Client: My target is an Asn/Gln amidotransferase domain-containing protein from Sterolibacteriaceae, possibly just one domain of it. How does the starting antibody Fv sit on it?

Target: MAYSIDSKVGELLDNAAPRAVIDNLMPELATNPQIGMARGMSLKMIAGFSGGKITKEMLAAVNDELQKL

Starting design: VH: EVKLVESGEGLVKPGGSLKLSCAASGFISNSLALSWVRQTPEKRLDWVAYIFNLNNVLYYADTVKGRFTISRDNARNTLYLQMSSLKSEDTAMYYCTRIHILKDGGYIDVWGTGTTVTVSS VL: DIVMTQSQKFMSTSVGDRVSVTCKASQNINNNLAWYQQKSGQSPKVVIYSASNRYSGVPDRFTGSGSGTDFTLTISNVQSEDLAEYFCHQSDPARFTFGGGTKLEIK

A model of the two together, with the target as the first chain:
């Protein structure tokens, strides 16, 4: 199964390999108390609503690591 | 069923301030995104501001940035819009809204009843 | 910002007719478009989301179509209660923008 920033964040968090990428590069995401309501959003969509807290550079780095899986 | 009711209507002079409130019948802590949208006298709809609950991001339209502040009080189940340095261009009906978020987009699934702000000499 | 254009400000039609309201985006927004109905003295209400999905309770005579930059709201068998202003809204994140509205008059 291919993973990317277009994947639902729930899928990224529920599978060990992409979860490890998220925990390394976006360590606060999985522990956010509101993450359950956002599980259906793509990671790209979350970044779009982040007001710049998730930068283009962070998103690209995450995507590069997800594509190696 | 969520209902949104705004209050705080007013007539203010340019440069004045006003605070709008939005009371919700459902818990706003369960809403991932809330916003204010205004409708000008010419019926144009303008997005004003949103709050994204996941990381408490506040985001503003360029026309109100630095003058308006969106905030929420989960204990009172209320969304606020603090407006300052008001201009005649801010005259509008202000709606509190709930945004239903999809994987890659969203839409406004609940609109409040609206409250009128008039900025006039 | 993504500009949403509704080229017809005002449209007249008759009960029983078919009418189409158009909306054009200044760049590709995929299917991230919603349509809102606003009757006089009321708040807007969503009728279509994701370009073509009918919101719960909306009559099936309302149909949304299009993708990319060109979108259409079609009302078949127009009824007198469809007298309203119709707005499109792009829902790509960060900045929400609305079309200028199309006022539908029923004769």
């Amino acid at each position: 199964m291919a993973y990317s920033i277009d994947s639902k964040v729930g899928e990224l968090l529920d599978n060990a390999a992409p979860r490890a990428v998220i925990d390394n590069l976006m360590p606060e995401l999985a522990t956010n108390p509101q993450i359950g309501m956002a599980r259906g959003m793509s990671l790209k969509m979350i970044a779009g609503f982040s007001g710049g807290k998730i930068t283009k550079e962070m998103l690209a780095a995450v995507n590069d690591e997800l594509q190696k899986l | 069923e969520v209902k949104l009711v705004e209050s705080g209507e007013g007539l203010v002079k340019p440069g004045g301030s006003l605070k709008l409130s939005c009371a919700a019948s459902g818990f706003i802590s369960n809403s991932l995104a809330l916003s204010w949208v205004r409708q000008t006298p010419e019926k144009r709809l303008d997005w004003v501001a949103y709050i994204f609950n996941l990381n408490n991001v506040l985001y503003y339209a360029d026309t109100v940035k630095g003058r308006f502040t969106i905030s929420r009080d989960n204990a009172r189940n209320t969304l606020y819009l603090q407006m300052s340095s008001l201009k005649s261009e801010d005259t509008a009906m202000y709606y509190c809204t709930r945004i239903h978020i999809l994987k890659d987009g969203g839409y406004i699934d609940v609109w409040g009843t609206g409250t009128t702000v008039t900025v006039s000499s | 910002d993504i500009v949403m254009t509704q080229s017809q400000k005002f449209m007249s039609t008759s009960v029983g007719d078919r009418v189409s309201v158009t909306c054009k985006a200044s760049q590709n927004i995929n299917n991230n478009l919603a349509w809102y109905q606003q009757k006089s003295g009321q708040s807007p209400k969503v009728v279509i989301y994701s370009a073509s999905n009918r919101y719960s309770g909306v009559p099936d005579r309302f149909t949304g179509s299009g993708s990319g930059t060109d979108f259409t709201l079609t009302i078949s068998n127009v009824q007198s209660e469809d007298l309203a202003e119709y707005f499109c809204h792009q829902s790509d994140p960060a900045r929400f923008t609305f079309g200028g509205g199309t006022k539908l008059e029923i004769k």

Consultant: All the structures and outcomes here are computed predictions, untested by experiment. Numbering runs sequentially along each chain.

Heavy-chain Tyr50, Phe52 and Ile101 and light-chain Phe96 surround target Phe49. Heavy-chain Leu32 lies against target Met37, Ala38 and Met41, and heavy-chain Leu54 against a patch including target Ile35 and Ile46. Heavy-chain Lys103 and Asp104 hydrogen-bond to target Ser42.

Client: With heavy-chain Ile101Asp and light-chain Phe96Asn, would it hold the target more firmly?

Consultant: No, far less firmly in the prediction. Ile101 in CDR-H3 covers target Met41 and Phe49, and Phe96 in CDR-L3 also meets Phe49. The candidate has no reliable placement on the target. Charged and polar groups probably suit this greasy patch poorly, though neither mutation can be blamed individually.

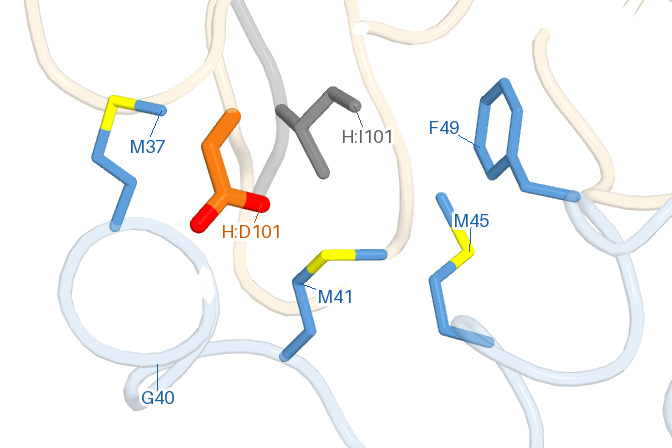
Heavy-chain Ile101Asp overlaid on the earlier pose near target Met41, Met45 and Phe49, with the old side chain gray, the new one orange and target residues blue. Dashes in these pictures mark polar contacts in a single prediction; a bond that most other predictions lack is treated as absent in the text.

Client: Is light-chain Phe96Trp predicted to be the better binder?

Consultant: No, it is predicted to be far worse. Again no dependable pose emerges to replace the phenylalanine's contact with target Phe49. Tryptophan is also aromatic, so I infer that size or shape matters here too.

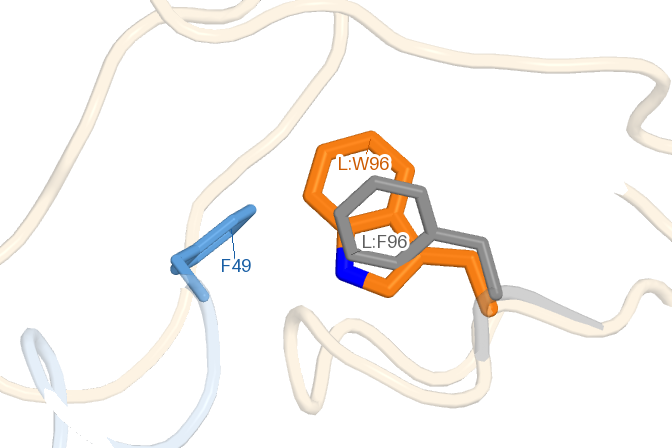
Light-chain Phe96Trp overlaid on the earlier pose beside target Phe49.

Client: How does heavy-chain Asn53Ala affect recognition?

Consultant: Predicted recognition is essentially the same. This CDR-H2 asparagine hydrogen-bonds to target Gln34, which alanine only grazes. Heavy-chain Leu54 also loses its backbone bond to target Asn32. Both bonds seem dispensable, perhaps because water can replace them. The baseline stays.

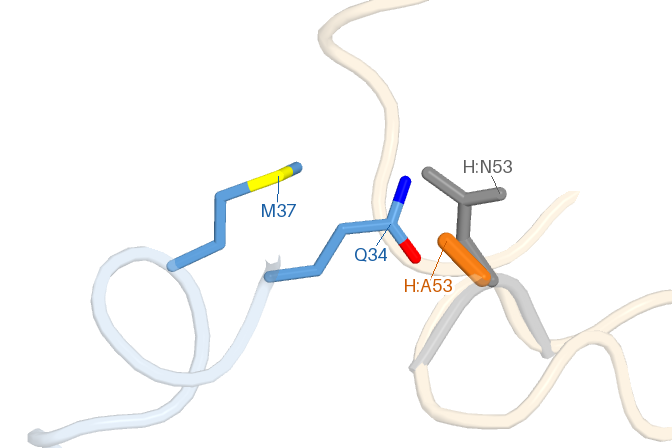
Heavy-chain Asn53Ala near target Gln34 and Met37.

Client: Would swapping the baseline for heavy-chain Gly106Ala improve our hit?

Consultant: Yes, a predicted improvement, and it becomes the baseline. The CDR-H3 glycine hardly reaches target Met45, whereas alanine rests against target Phe49. Heavy-chain Tyr50 also gains a hydrogen bond to that residue's backbone. The added methyl may fill a small gap and steady the loop.

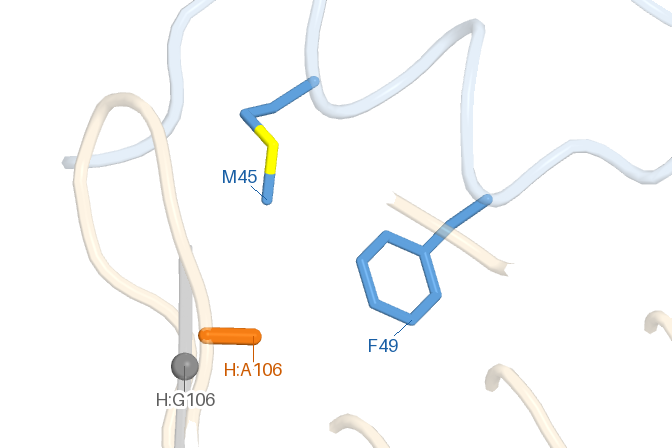
Heavy-chain Gly106Ala near target Met45 and Phe49.

Client: Do light-chain Asp92Ile and Ala94Gly help or hurt?

Consultant: Neither, by the prediction, so we keep the baseline. In CDR-L3, position 92 makes no lasting target contact as either residue, and position 94 only brushes target Gly48 before and after. There is apparently little to gain or lose.

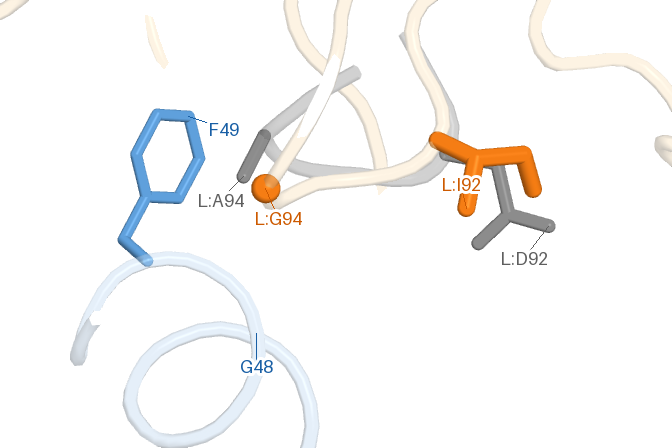
Light-chain Asp92Ile and Ala94Gly, with target Gly48 and Phe49.

Client: Would heavy-chain Asn55Phe give a firmer hold?

Consultant: Yes, the modelled hold is firmer, and we carry it forward. The CDR-H2 asparagine offers a backbone hydrogen bond to target Lys53. Phenylalanine keeps that and nestles against target Ile46, Ser50, Lys53 and Ile54, while heavy-chain Ile101 picks up target Met45. The ring probably buries nonpolar surface that asparagine leaves unused.

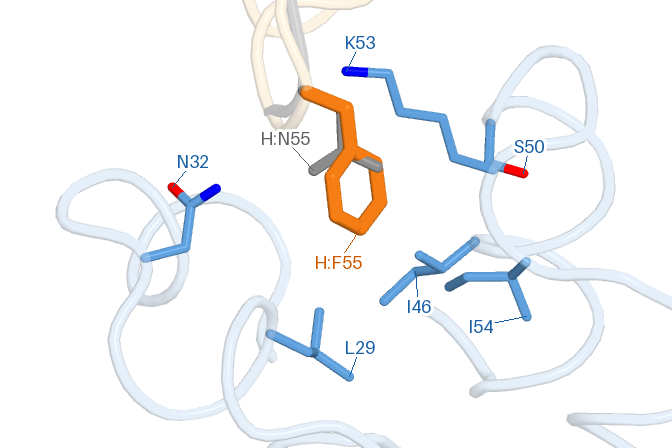
Heavy-chain Asn55Phe among target Ile46, Ser50, Lys53 and Ile54.

Client: Is the candidate with heavy-chain Ile101Phe and Gly105Ser predicted to bind better?

Consultant: Yes, predicted better, making it the baseline. Phe101 keeps target Met41 and Phe49 but gives up Met45, which CDR-H3 position 105 merely skims as glycine or serine. Heavy-chain Val57 gains target Gly51, and heavy-chain Tyr50 loses its backbone bond to target Phe49. An aromatic ring may fit better between methionine and phenylalanine, or serine may restrain the loop. Their contributions can't be separated.

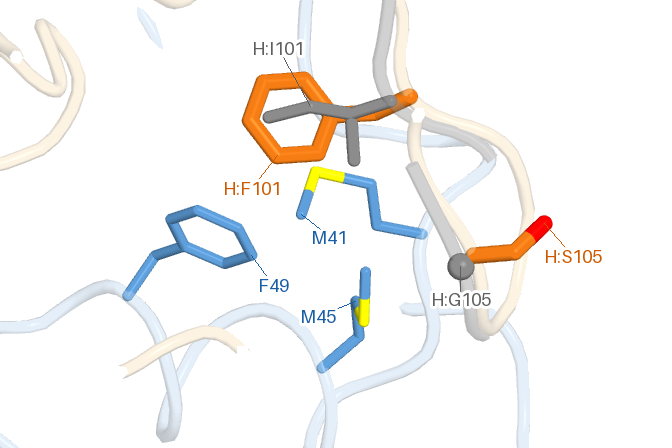
Heavy-chain Ile101Phe and Gly105Ser near target Met41, Met45 and Phe49.

Client: What does heavy-chain Leu102Tyr do to recognition?

Consultant: Recognition is predicted to suffer, so it is dropped. This CDR-H3 leucine lightly touches target Gly40, Met41 and Met45, and tyrosine just reaches Lys8 and Gly40. Heavy-chain Lys103 loses its bond to the target Asp6 backbone and its packing against target Ser42. Heavy-chain Tyr59 leaves target Gly51, although heavy-chain Leu32 gains target Met41. The replacement may disturb how the loop sits.

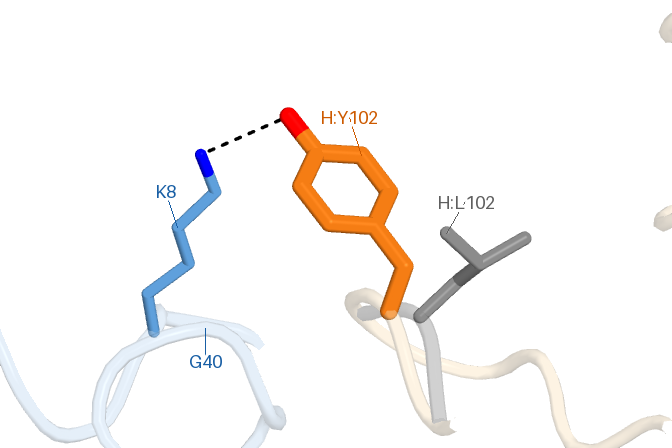
Heavy-chain Leu102Tyr near target Lys8 and Gly40.

Client: Would moving to heavy-chain Asn53Leu be an improvement?

Consultant: No, the prediction is a lateral change, and the baseline stands. Asparagine now only grazes target Gln34, while leucine lies against Gln34 and Met37. Heavy-chain Tyr50 regains its bond, but heavy-chain Phe52, Leu54 and Val57 lose contact with target Met41, a bond to target Asn32 and contact with target Gly51, respectively. Gains and losses may cancel. With alanine also tolerated, position 53 looks permissive.

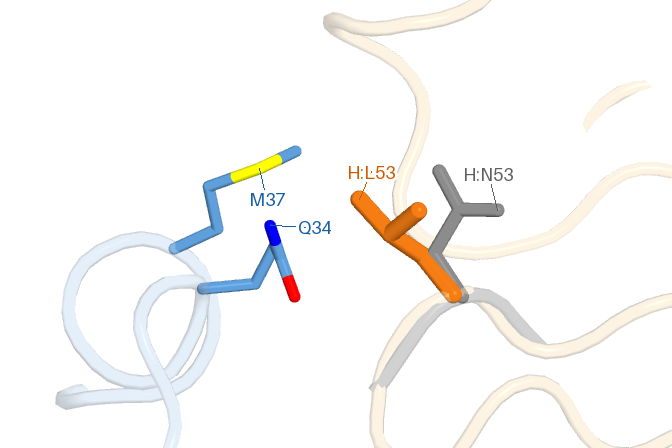
Heavy-chain Asn53Leu beside target Gln34 and Met37.

Client: Does heavy-chain Leu102Ile help or hurt?

Consultant: It hurts predicted binding, so leucine stays. Isoleucine keeps the faint contacts with target Gly40 and Met41, but not Met45. Heavy-chain Asn53 bonds to target Gln34 again, and heavy-chain Tyr59 leaves target Gly51. These shifts explain little. Since tyrosine also fares worse, leucine's particular shape may support the loop.

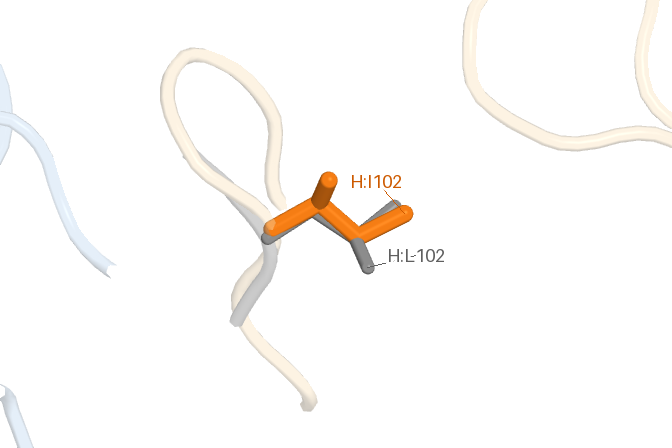
Heavy-chain Leu102Ile, with no target residue close enough to be drawn.

Client: Would heavy-chain Val57Ile tighten the hold?

Consultant: No, the computed hold is about as firm as before. In CDR-H2, valine touches target Ser50 and Gly51, and isoleucine touches Ser50 and Lys53. That looks like an even trade between similar branched side chains, and we keep valine.

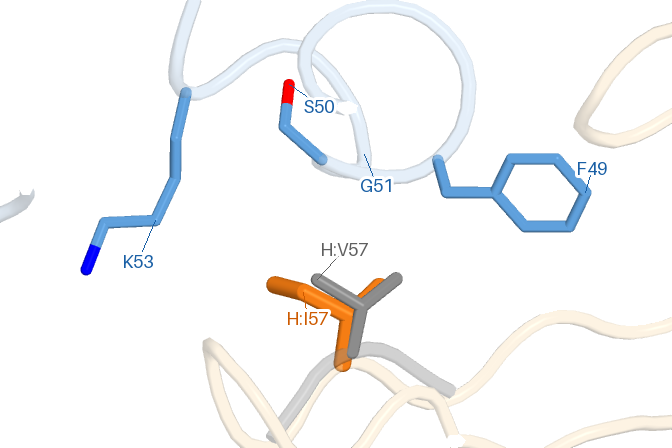
Heavy-chain Val57Ile near target Ser50, Gly51 and Lys53.

Client: Are heavy-chain Phe101Trp and Lys103Val together predicted to make a better binder?

Consultant: No, a far worse one by the prediction, so neither is kept. Tryptophan retains target Met41 but loses Phe49. Valine preserves lysine's packing on target Lys8 and Ser42 and its backbone bonds to Ser42, but loses the bond to the target Asp6 backbone. Heavy-chain Asp104 also releases target Ser42. An oversized ring, the loss of lysine's long polar reach, or both could be responsible.

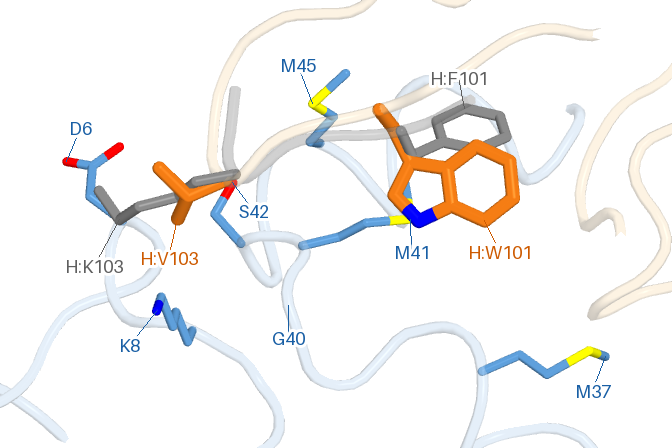
Heavy-chain Phe101Trp and Lys103Val near target Asp6, Lys8, Met41 and Ser42.

Client: How is recognition affected by heavy-chain Val57Arg with Ser105Thr?

Consultant: It suffers in the prediction, and the baseline remains. Valine's snug contact with target Ser50 and Gly51 gives way to arginine's glancing contact with those and Phe49. Threonine, like serine, only skims target Met45. Heavy-chain Phe55 gains target Leu29, and heavy-chain Tyr59 bonds to the target Phe49 backbone. I suspect a long, charged side chain fits this spot poorly, but threonine could contribute too.

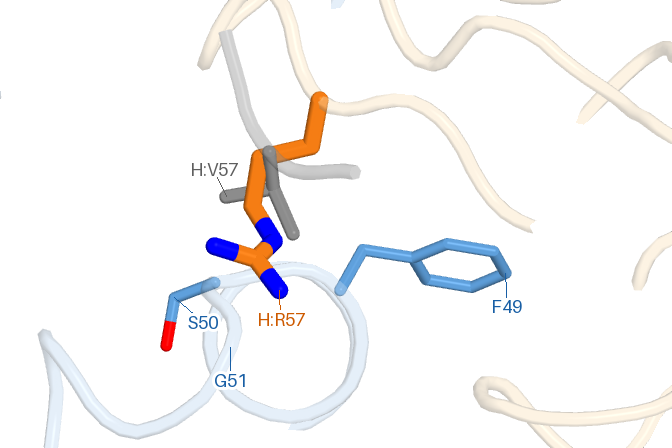
Heavy-chain Val57Arg near target Phe49, Ser50 and Gly51.

Client: Would substituting heavy-chain Asn30Tyr improve our hit?

Consultant: No, it is a sideways move in the prediction, and we leave it out. Both residues only brush target Met37 from CDR-H1, so the larger ring seems to find nothing more to cover.

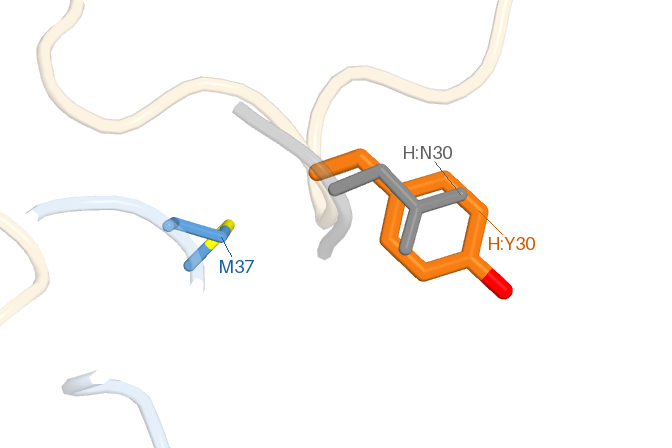
Heavy-chain Asn30Tyr near target Met37.

Client: Does heavy-chain Ser31Thr help or hurt?

Consultant: Neither, as modelled, so serine stays. This neighbouring CDR-H1 position also sits at the fringe of target Met37, with or without the extra methyl. Heavy-chain Tyr59 loses target Gly51 at no evident cost, so that loss alone is unlikely to explain the results at position 102.

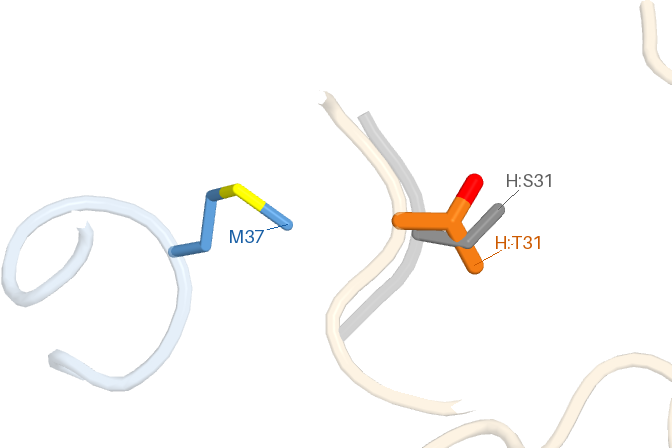
Heavy-chain Ser31Thr near target Met37.

Client: Which design comes out best overall?

Consultant: The one carrying heavy-chain Asn55Phe, Ile101Phe, Gly105Ser and Gly106Ala. It is predicted to bind far better than the start, with a confidently modelled interface.

Final design: VH: EVKLVESGEGLVKPGGSLKLSCAASGFISNSLALSWVRQTPEKRLDWVAYIFNLFNVLYYADTVKGRFTISRDNARNTLYLQMSSLKSEDTAMYYCTRIHFLKDSAYIDVWGTGTTVTVSS VL: DIVMTQSQKFMSTSVGDRVSVTCKASQNINNNLAWYQQKSGQSPKVVIYSASNRYSGVPDRFTGSGSGTDFTLTISNVQSEDLAEYFCHQSDPARFTFGGGTKLEIK

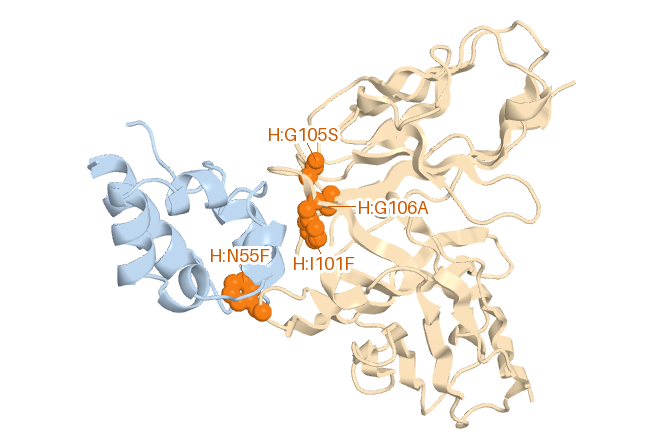
The whole final complex, with the target pale blue, the binder pale orange and side chains that differ from the start as orange spheres.

Client: So what does this target want from a binder?

Consultant: The predictions favor close nonpolar packing around target Phe49 and Met41. Heavy-chain Tyr50, Phe52 and Phe101 and light-chain Pro93 and Phe96 supply it. Heavy-chain Leu32, Leu54 and Phe55 extend that cover toward target Met37, Ile35, Ile46 and Ile54, with a compact branched residue at heavy-chain 57 beside target Ser50.

In CDR-H3, they favor keeping Leu102, along with Lys103 and Asp104 for hydrogen bonds around target Asp6 and Ser42. They also prefer alanine to glycine at heavy-chain 106, although its direct contact with target Phe49 is not evident in the final model. Heavy-chain 30, 31 and 53 and light-chain 92 and 94 tolerate the changes tried, without benefit.

They argue against tryptophan at light-chain 96 and tyrosine or isoleucine at heavy-chain 102. Less certainly, because these come from paired mutations, they discourage polar replacements around target Phe49 and heavy-chain Trp101, Val103 or Arg57.